# Nanobody variants against a DUF1330 domain-containing protein

Target, a DUF1330 domain-containing protein from Rhodobacterales: MTATVIALVTLREDQQLALSEYLRVTEPLLKKAGGRVVKRFEINEVIVGHRPARSVVIVEYPDRAAVDSVFESPEYKGIIPVRDIAFADYHVSIVET

Starting nanobody and first template, numbered sequentially: AVQLQASGGGFVQPGGSLRLSCAASGFTSSITPTGWFRQAPGKEREFVSYIYWSDGSTYYEDSVKGRFTISRDNSKNTVYLQMNSLRAEDTATYYCAALGLDRSRGRYYLYWGQGTQVTVSS

Predicted structure:
Amino acid sequence: MTATVIALVTLREDQQLALSEYLRVTEPLLKKAGGRVVKRFEINEVIVGHRPARSVVIVEYPDRAAVDSVFESPEYKGIIPVRDIAFADYHVSIVET
Amino acid sequence: AVQLQASGGGFVQPGGSLRLSCAASGFTSSITPTGWFRQAPGKEREFVSYIYWSDGSTYYEDSVKGRFTISRDNSKNTVYLQMNSLRAEDTATYYCAALGLDRSRGRYYLYWGQGTQVTVSS
Repeated sequence: MTATVIALVTLREDQQLALSEYLRVTEPLLKKAGGRVVKRFEINEVIVGHRPARSVVIVEYPDRAAVDSVFESPEYKGIIPVRDIAFADYHVSIVET
Repeated sequence: AVQLQASGGGFVQPGGSLRLSCAASGFTSSITPTGWFRQAPGKEREFVSYIYWSDGSTYYEDSVKGRFTISRDNSKNTVYLQMNSLRAEDTATYYCAALGLDRSRGRYYLYWGQGTQVTVSS
């Protein structure tokens, strides 16, 4: 059963170097797990409520085990300090499909 | 102490060229990406370019692609920004920045140098 992940993220100002390093480590993990970015949005305007994020990324994985193989990996855990430099908010959830 | 020293700024006419240098010292571990940001008066700081020390891979913001070239000299721990075909909108204070691991604290830090002024005016 395909697993769909939604990421709600806000990049910190002036953190393109940290973002680059985060992506350098995490993109190979996503590809190895068979993950694929299917949609990416920038949130332009908030109509109701607080801004939930600046960007939304939707990623499809072959199954739940593939998702876990990324986020539970030593490589991902090792890059969390860089993620925290790069992003003001970083939320990843599995969604119903 | 980690230090980044930016230099090479100056006054130049439109269409001219300048080369900025960023000398790095005091790092106790590998430096990963190092690059340039700039800030014009009254504007937000913006990203310009980065390079990786290990393999020389680069990235450029669209507004400078084709005109600016970033390079490194590992023997001198120095990153260069060659700026060609300069325009008035390139006028800014240019800052060098690097992401590095501070082994004594076990954490990554984003380090900033002092700025160097680039002024492009006829």

Every structure and binding outcome here is a computed prediction, with nothing measured.

## The CDR2 and CDR3 contacts

Q: Would the binder bind better or worse after A97L/L99N?

A: Far worse, by prediction. In the template, binder L99 rests against target L17 and E21, while A97 grazes L17. The variant has no reliable placement. Asparagine may remove a useful nonpolar surface, or the new leucine may crowd the site.

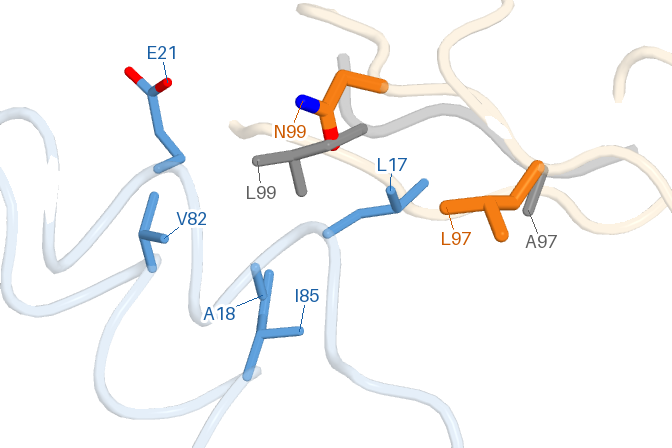
A97L/L99N is overlaid on the template pose, with old side chains gray, new ones orange and target residues, including L17 and E21, blue. These views use one predicted model apiece and draw its polar contacts as dashes; only those that persist from model to model count as bonds in the text.

Q: What does Y52T/Y108F do to target engagement?

A: Much weaker engagement is predicted. Binder Y52 hydrogen-bonds to target S20 and E21 and leans on R24, while binder Y108 meets target V82. No dependable pose emerges. Threonine is probably too short to replace Y52, although Y108 also loses its hydroxyl.

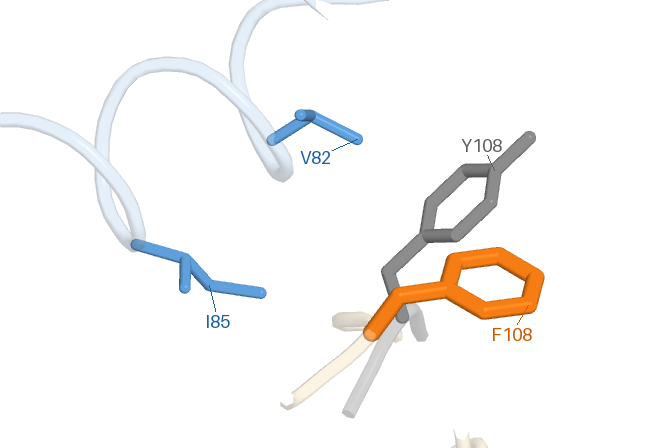
Y108F is overlaid on the template pose near target V82 and I85.

Q: Does Y50W/Y108F qualify as an improvement?

A: It doesn't; predicted binding drops sharply. Binder Y50 lies against target L17 and hydrogen-bonds to S20. The variant cannot be placed confidently. Tryptophan, larger and lacking that hydroxyl, may fit poorly, but Y108F could again contribute.

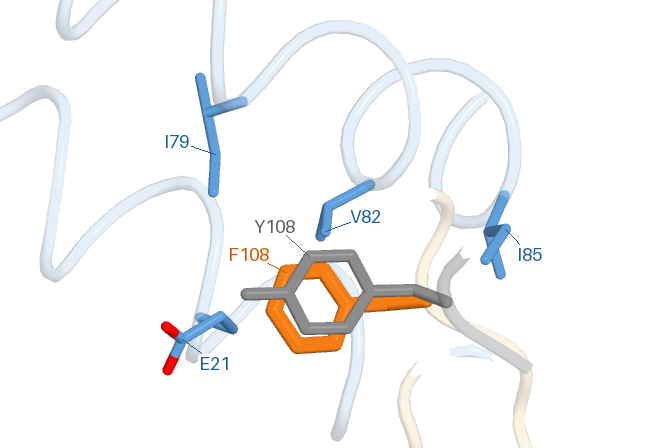
Y108F is overlaid on the template pose near target I79, V82 and I85.

Q: Does the binder do better or worse after Y52R/S57G?

A: Much worse, the prediction suggests. Binder S57 has no stable target contact, so suspicion falls on replacing Y52 with a positive side chain near target R24. Without a trustworthy pose, that remains an inference.

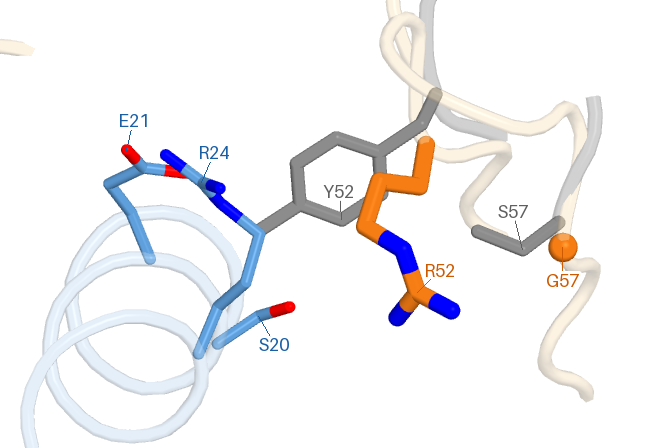
Y52R/S57G is overlaid on the template pose near target S20, E21 and R24.

Q: How should Y50F/L99Y affect engagement?

A: Expect it to weaken greatly. Phenylalanine cannot make binder Y50's hydrogen bond to target S20, and tyrosine at 99 may be too bulky beside target L17 and E21. The variant's placement is uncertain, and either substitution could be responsible.

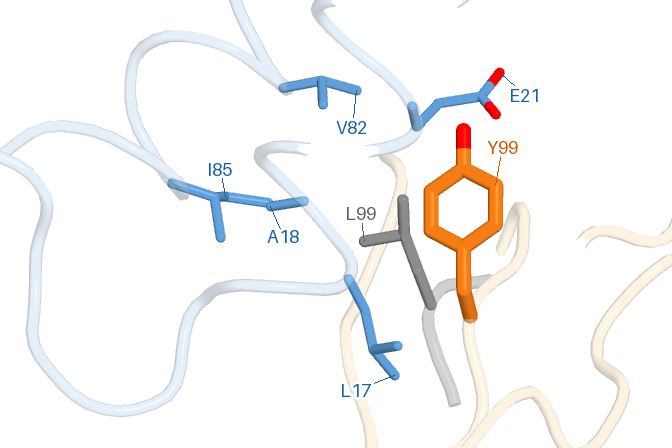
L99Y is overlaid on the template pose near target L17, A18 and E21.

## CDR1 and the surroundings of target L17

Q: With a budget only for improvements, does T32V/P33V qualify?

A: It does; predicted binding rises greatly, and this becomes the template. Binder positions 32 and 33 keep their respective partners, target E21 and L17, and binder Y52 now also presses against E21. Valine replaces threonine's hydroxyl with a methyl and lifts proline's backbone constraint, so together the substitutions may seat CDR1 better against the helix. Binder E44 also comes near the like-charged target E13.

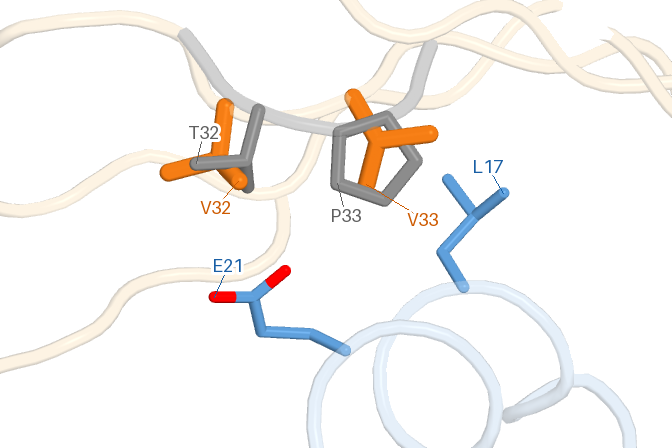
T32V/P33V is shown with target L17 and E21.

Q: Would the binder bind better or worse after G100T/L110F?

A: Neither; predicted binding is similar, so the template stays. Binder F110 packs against target Q15 and L17, which leucine only brushes, and position 100 still lacks a steady partner. Binder L99 gains target A18, but Y52 loses a hydrogen bond to the target's S20 backbone, perhaps offsetting the gains.

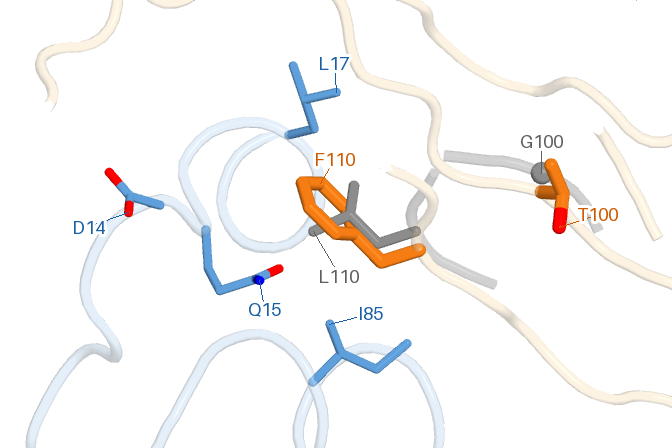
G100T/L110F is shown with target D14, Q15, L17 and I85.

Q: What follows for engagement from G35A/L99R?

A: A large predicted loss. Binder G35 lies just within reach of target L17, leaving perhaps little room for a methyl. Arginine at 99 might seem suited to target E21, but it also brings charge beside the nonpolar L17. No reliable pose settles the cause.

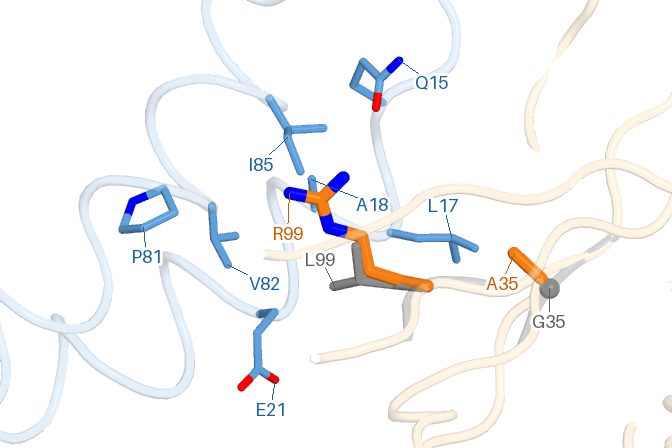
G35A/L99R is overlaid on the template pose near target L17, A18 and E21.

Q: Does G35L/A97L count as an improvement?

A: No; computed binding falls steeply. Both small binder residues skim target L17, and enlarging them leaves no convincing pose. Two leucines may fill the space that L17 itself needs.

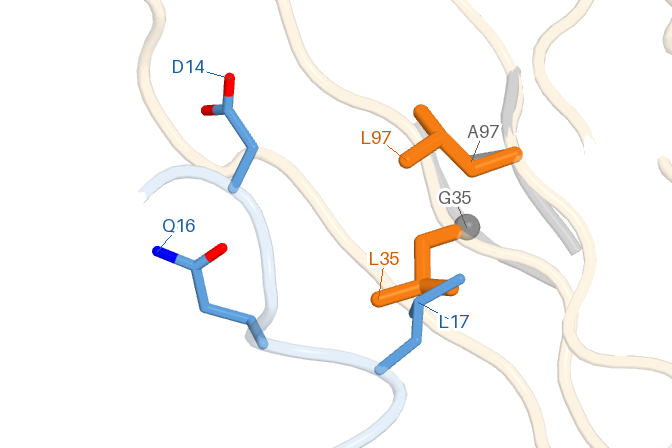
G35L/A97L is overlaid on the template pose near target D14, Q16 and L17.

Q: Does the binder fare better or worse with V32P/A98P?

A: Far worse, as modelled. Binder V32 contacts target E21, and A98 lightly touches target L17. Proline restricts the backbone and removes its amide hydrogen, so either loop may be distorted, though the variant's pose is unresolved.

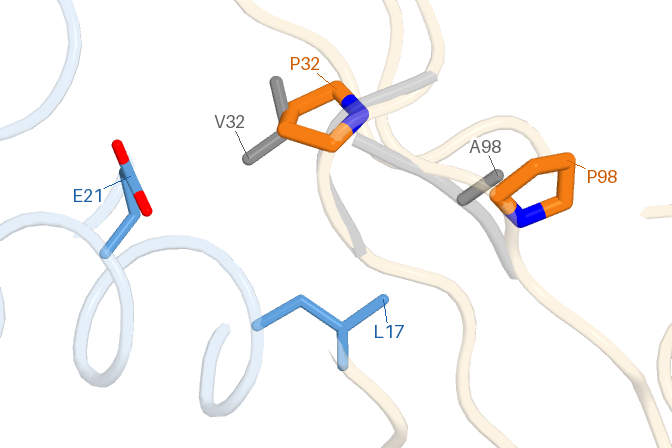
V32P/A98P is overlaid on the template pose near target L17 and E21.

Q: What happens to engagement after V33Q/Y52R?

A: It is predicted to be far weaker. Polar glutamine replaces the valine against target L17, and arginine replaces the tyrosine spanning target S20, E21 and R24. Both are plausible mismatches, but there is no dependable pose to examine.

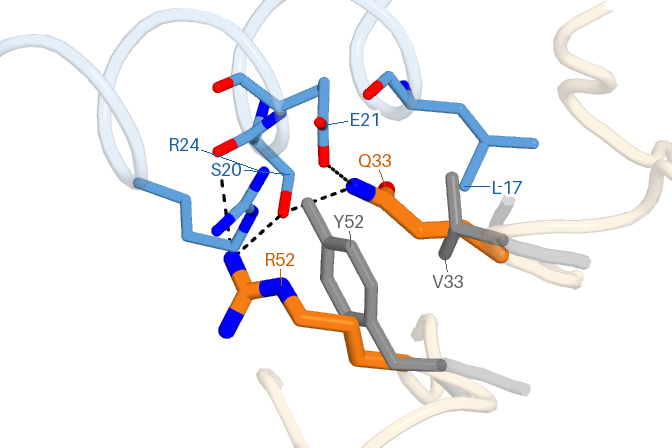
V33Q/Y52R is shown with target L17, S20, E21 and R24.

## The CDR3 loop and the helix-facing residues

Q: Is G100T/L101V worth funding if only gains count?

A: Yes; predicted binding goes up, and this becomes the template. Neither CDR3 position holds a steady target contact before or after, so contacts do not explain the gain. Two β-branched residues might restrain the loop in a useful shape.

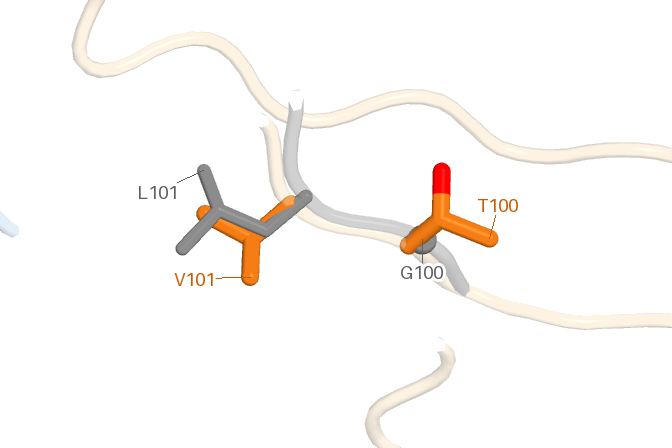
G100T/L101V is shown with no target residue close enough to draw.

Q: Would binding be better or worse with T100V/L110S?

A: Much worse, by prediction. Binder T100 has no lasting target partner, and L110 only brushes target D14, Q15 and L17, yet the variant loses any clear placement. Small, polar serine may remove hydrophobic support, or the threonine hydroxyl may matter within the loop.

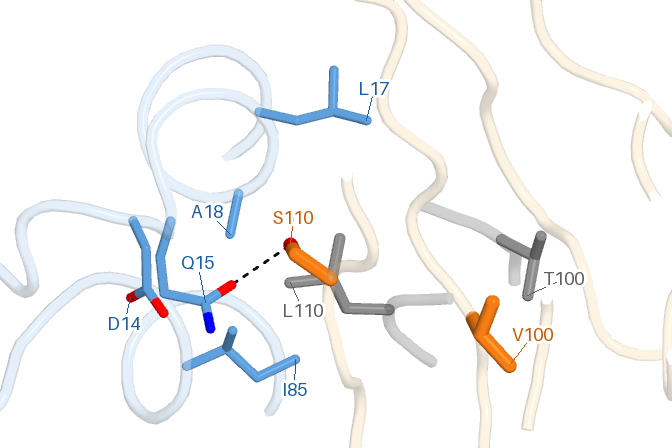
T100V/L110S is shown with target D14, Q15 and L17.

Q: What consequence does V33E/Y52R have for engagement?

A: Much weaker engagement is expected. Binder E33 still meets target L17, and both new residues hydrogen-bond to target S20. However, E33 sits near target E21 and R52 near target R24, so like charges probably repel at both sites. Binder V32 also loses its contact with E21.

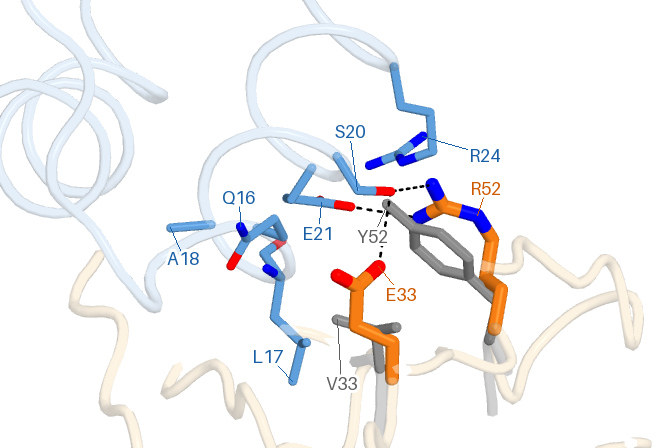
V33E/Y52R is shown with target L17, S20, E21 and R24.

Q: Does V32N/L99K qualify as a gain?

A: It doesn't; modelled binding goes far down. Binder V32 and L99 both rest against target E21, and L99 also covers target L17. The polar replacements yield no reliable pose, suggesting that nonpolar packing matters more here than offering glutamate a polar partner.

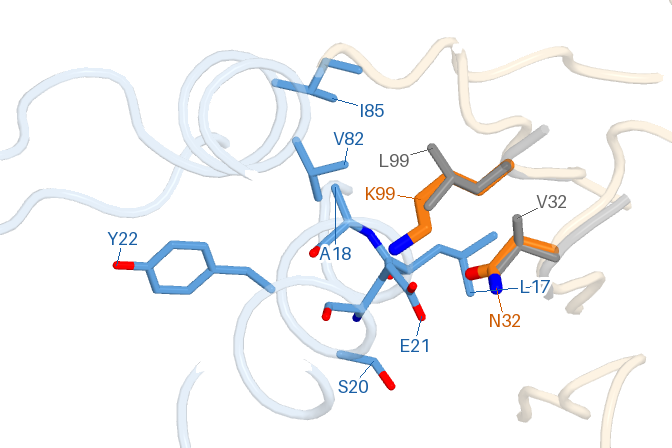
V32N/L99K is overlaid on the template pose near target L17 and E21.

## The CDR3 base and the target stretch from Q15 to R24

Q: Is the binder better or worse off with Y109G/L110F?

A: Better, by prediction, and this becomes the template. Binder F110 turns a glancing contact into packing against target Q15 and L17, while binder L99 lets go of L17. G109 just reaches target I85, whereas tyrosine has no steady partner. Since L110F brings no gain in the trial with G100T, glycine or the changed template may help accommodate the ring.

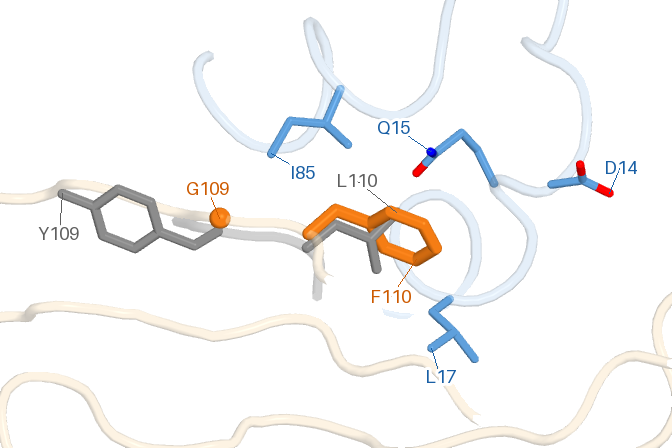
Y109G/L110F is shown with target D14, Q15, L17 and I85.

Q: How does engagement respond to V32T/Y52R?

A: The prediction is a large drop. Binder T32 still meets target E21, but R52, although hydrogen-bonded to target S20, lacks tyrosine's bonds to E21 and its packing against E21 and R24. That loss seems to outweigh the contacts binder F37 and L99 regain with target L17.

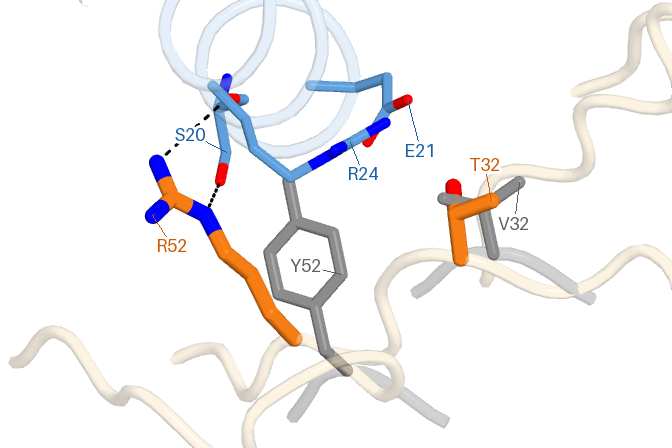
V32T/Y52R is shown with target S20, E21 and R24.

Q: Does L99I/F110M earn a place among the improvements?

A: No; predicted binding declines sharply. Binder I99 contacts target L17 and A18 instead of E21, and flexible methionine only skims the surface that F110 covers. Side-chain shape appears to matter beyond hydrophobicity. Added contacts elsewhere, including binder Y108 with target I79, do not compensate.

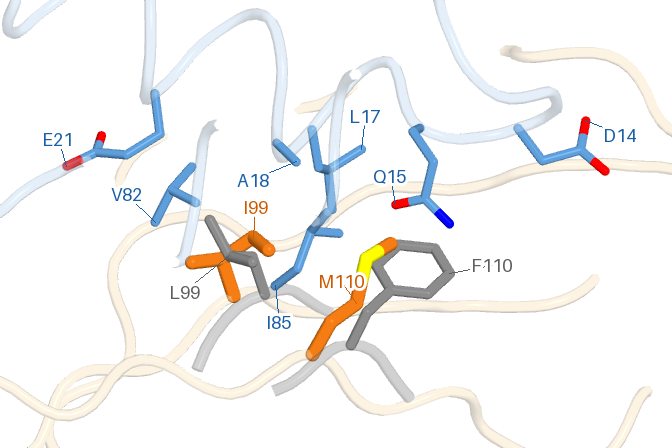
L99I/F110M is shown with target Q15, L17, A18 and E21.

Q: Would the binder bind better or worse after V32T/F110L?

A: Worse, as computed. Binder T32 scarcely reaches target E21, and L110 keeps target L17 but gives up Q15. Either loss of packing could explain the decline, even though binder L99 regains L17.

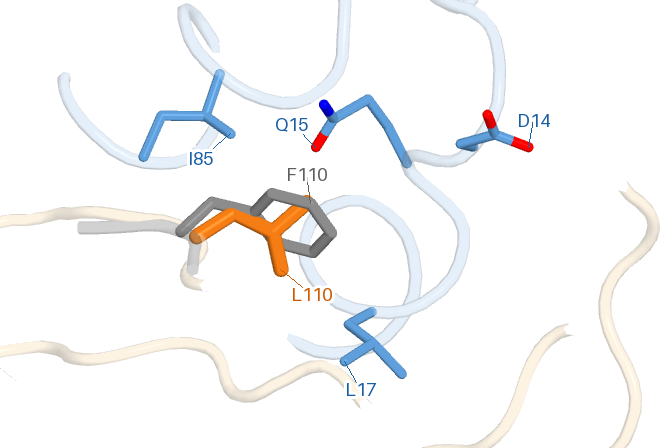
F110L is shown with target D14, Q15, L17 and I85.

## The whole interface

The best design carries T32V/P33V/G100T/L101V/Y109G/L110F. Its interface is confidently modelled, and its predicted binding is far better than the starting nanobody's.

Final sequence: AVQLQASGGGFVQPGGSLRLSCAASGFTSSIVVTGWFRQAPGKEREFVSYIYWSDGSTYYEDSVKGRFTISRDNSKNTVYLQMNSLRAEDTATYYCAALTVDRSRGRYGFYWGQGTQVTVSS

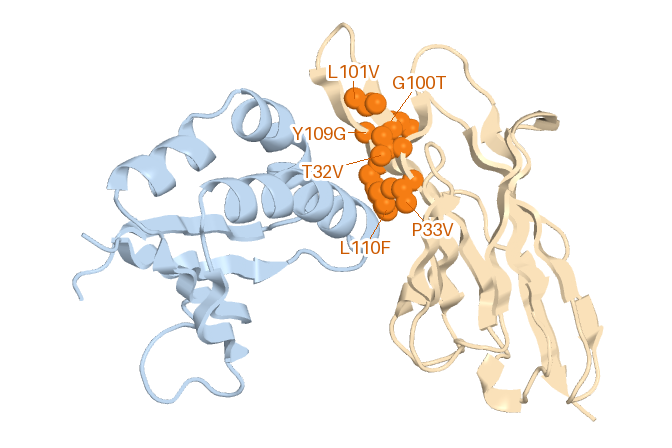
The final complex shows the target in pale blue and the binder in pale orange, with side chains that differ from the start as orange spheres.

The predictions favor nonpolar and aromatic side chains along the target helix bearing L17, S20, E21 and R24. Binder V33 and F110 cover target L17, with F110 extending to Q15, while binder V32 and L99 lie against target E21. Tyrosines suit binder positions 50 and 52, combining packing with hydrogen bonds to target S20 and, for Y52, E21. Around this core, binder Y108 meets target P81 and V82. In the unchanged framework, F37, R45 and W112 contact target D14, and F47 contacts target Q16.

The predictions also favor keeping binder positions 35 and 97 small and retaining T100, V101 and G109, despite their scant target contact. They disfavor variants with arginine or threonine at 52, polar replacements at 32, 33 or 99, isoleucine at 99, serine or methionine at 110, or prolines at 32 and 98. Because every trial pairs substitutions, each single-position preference remains an inference.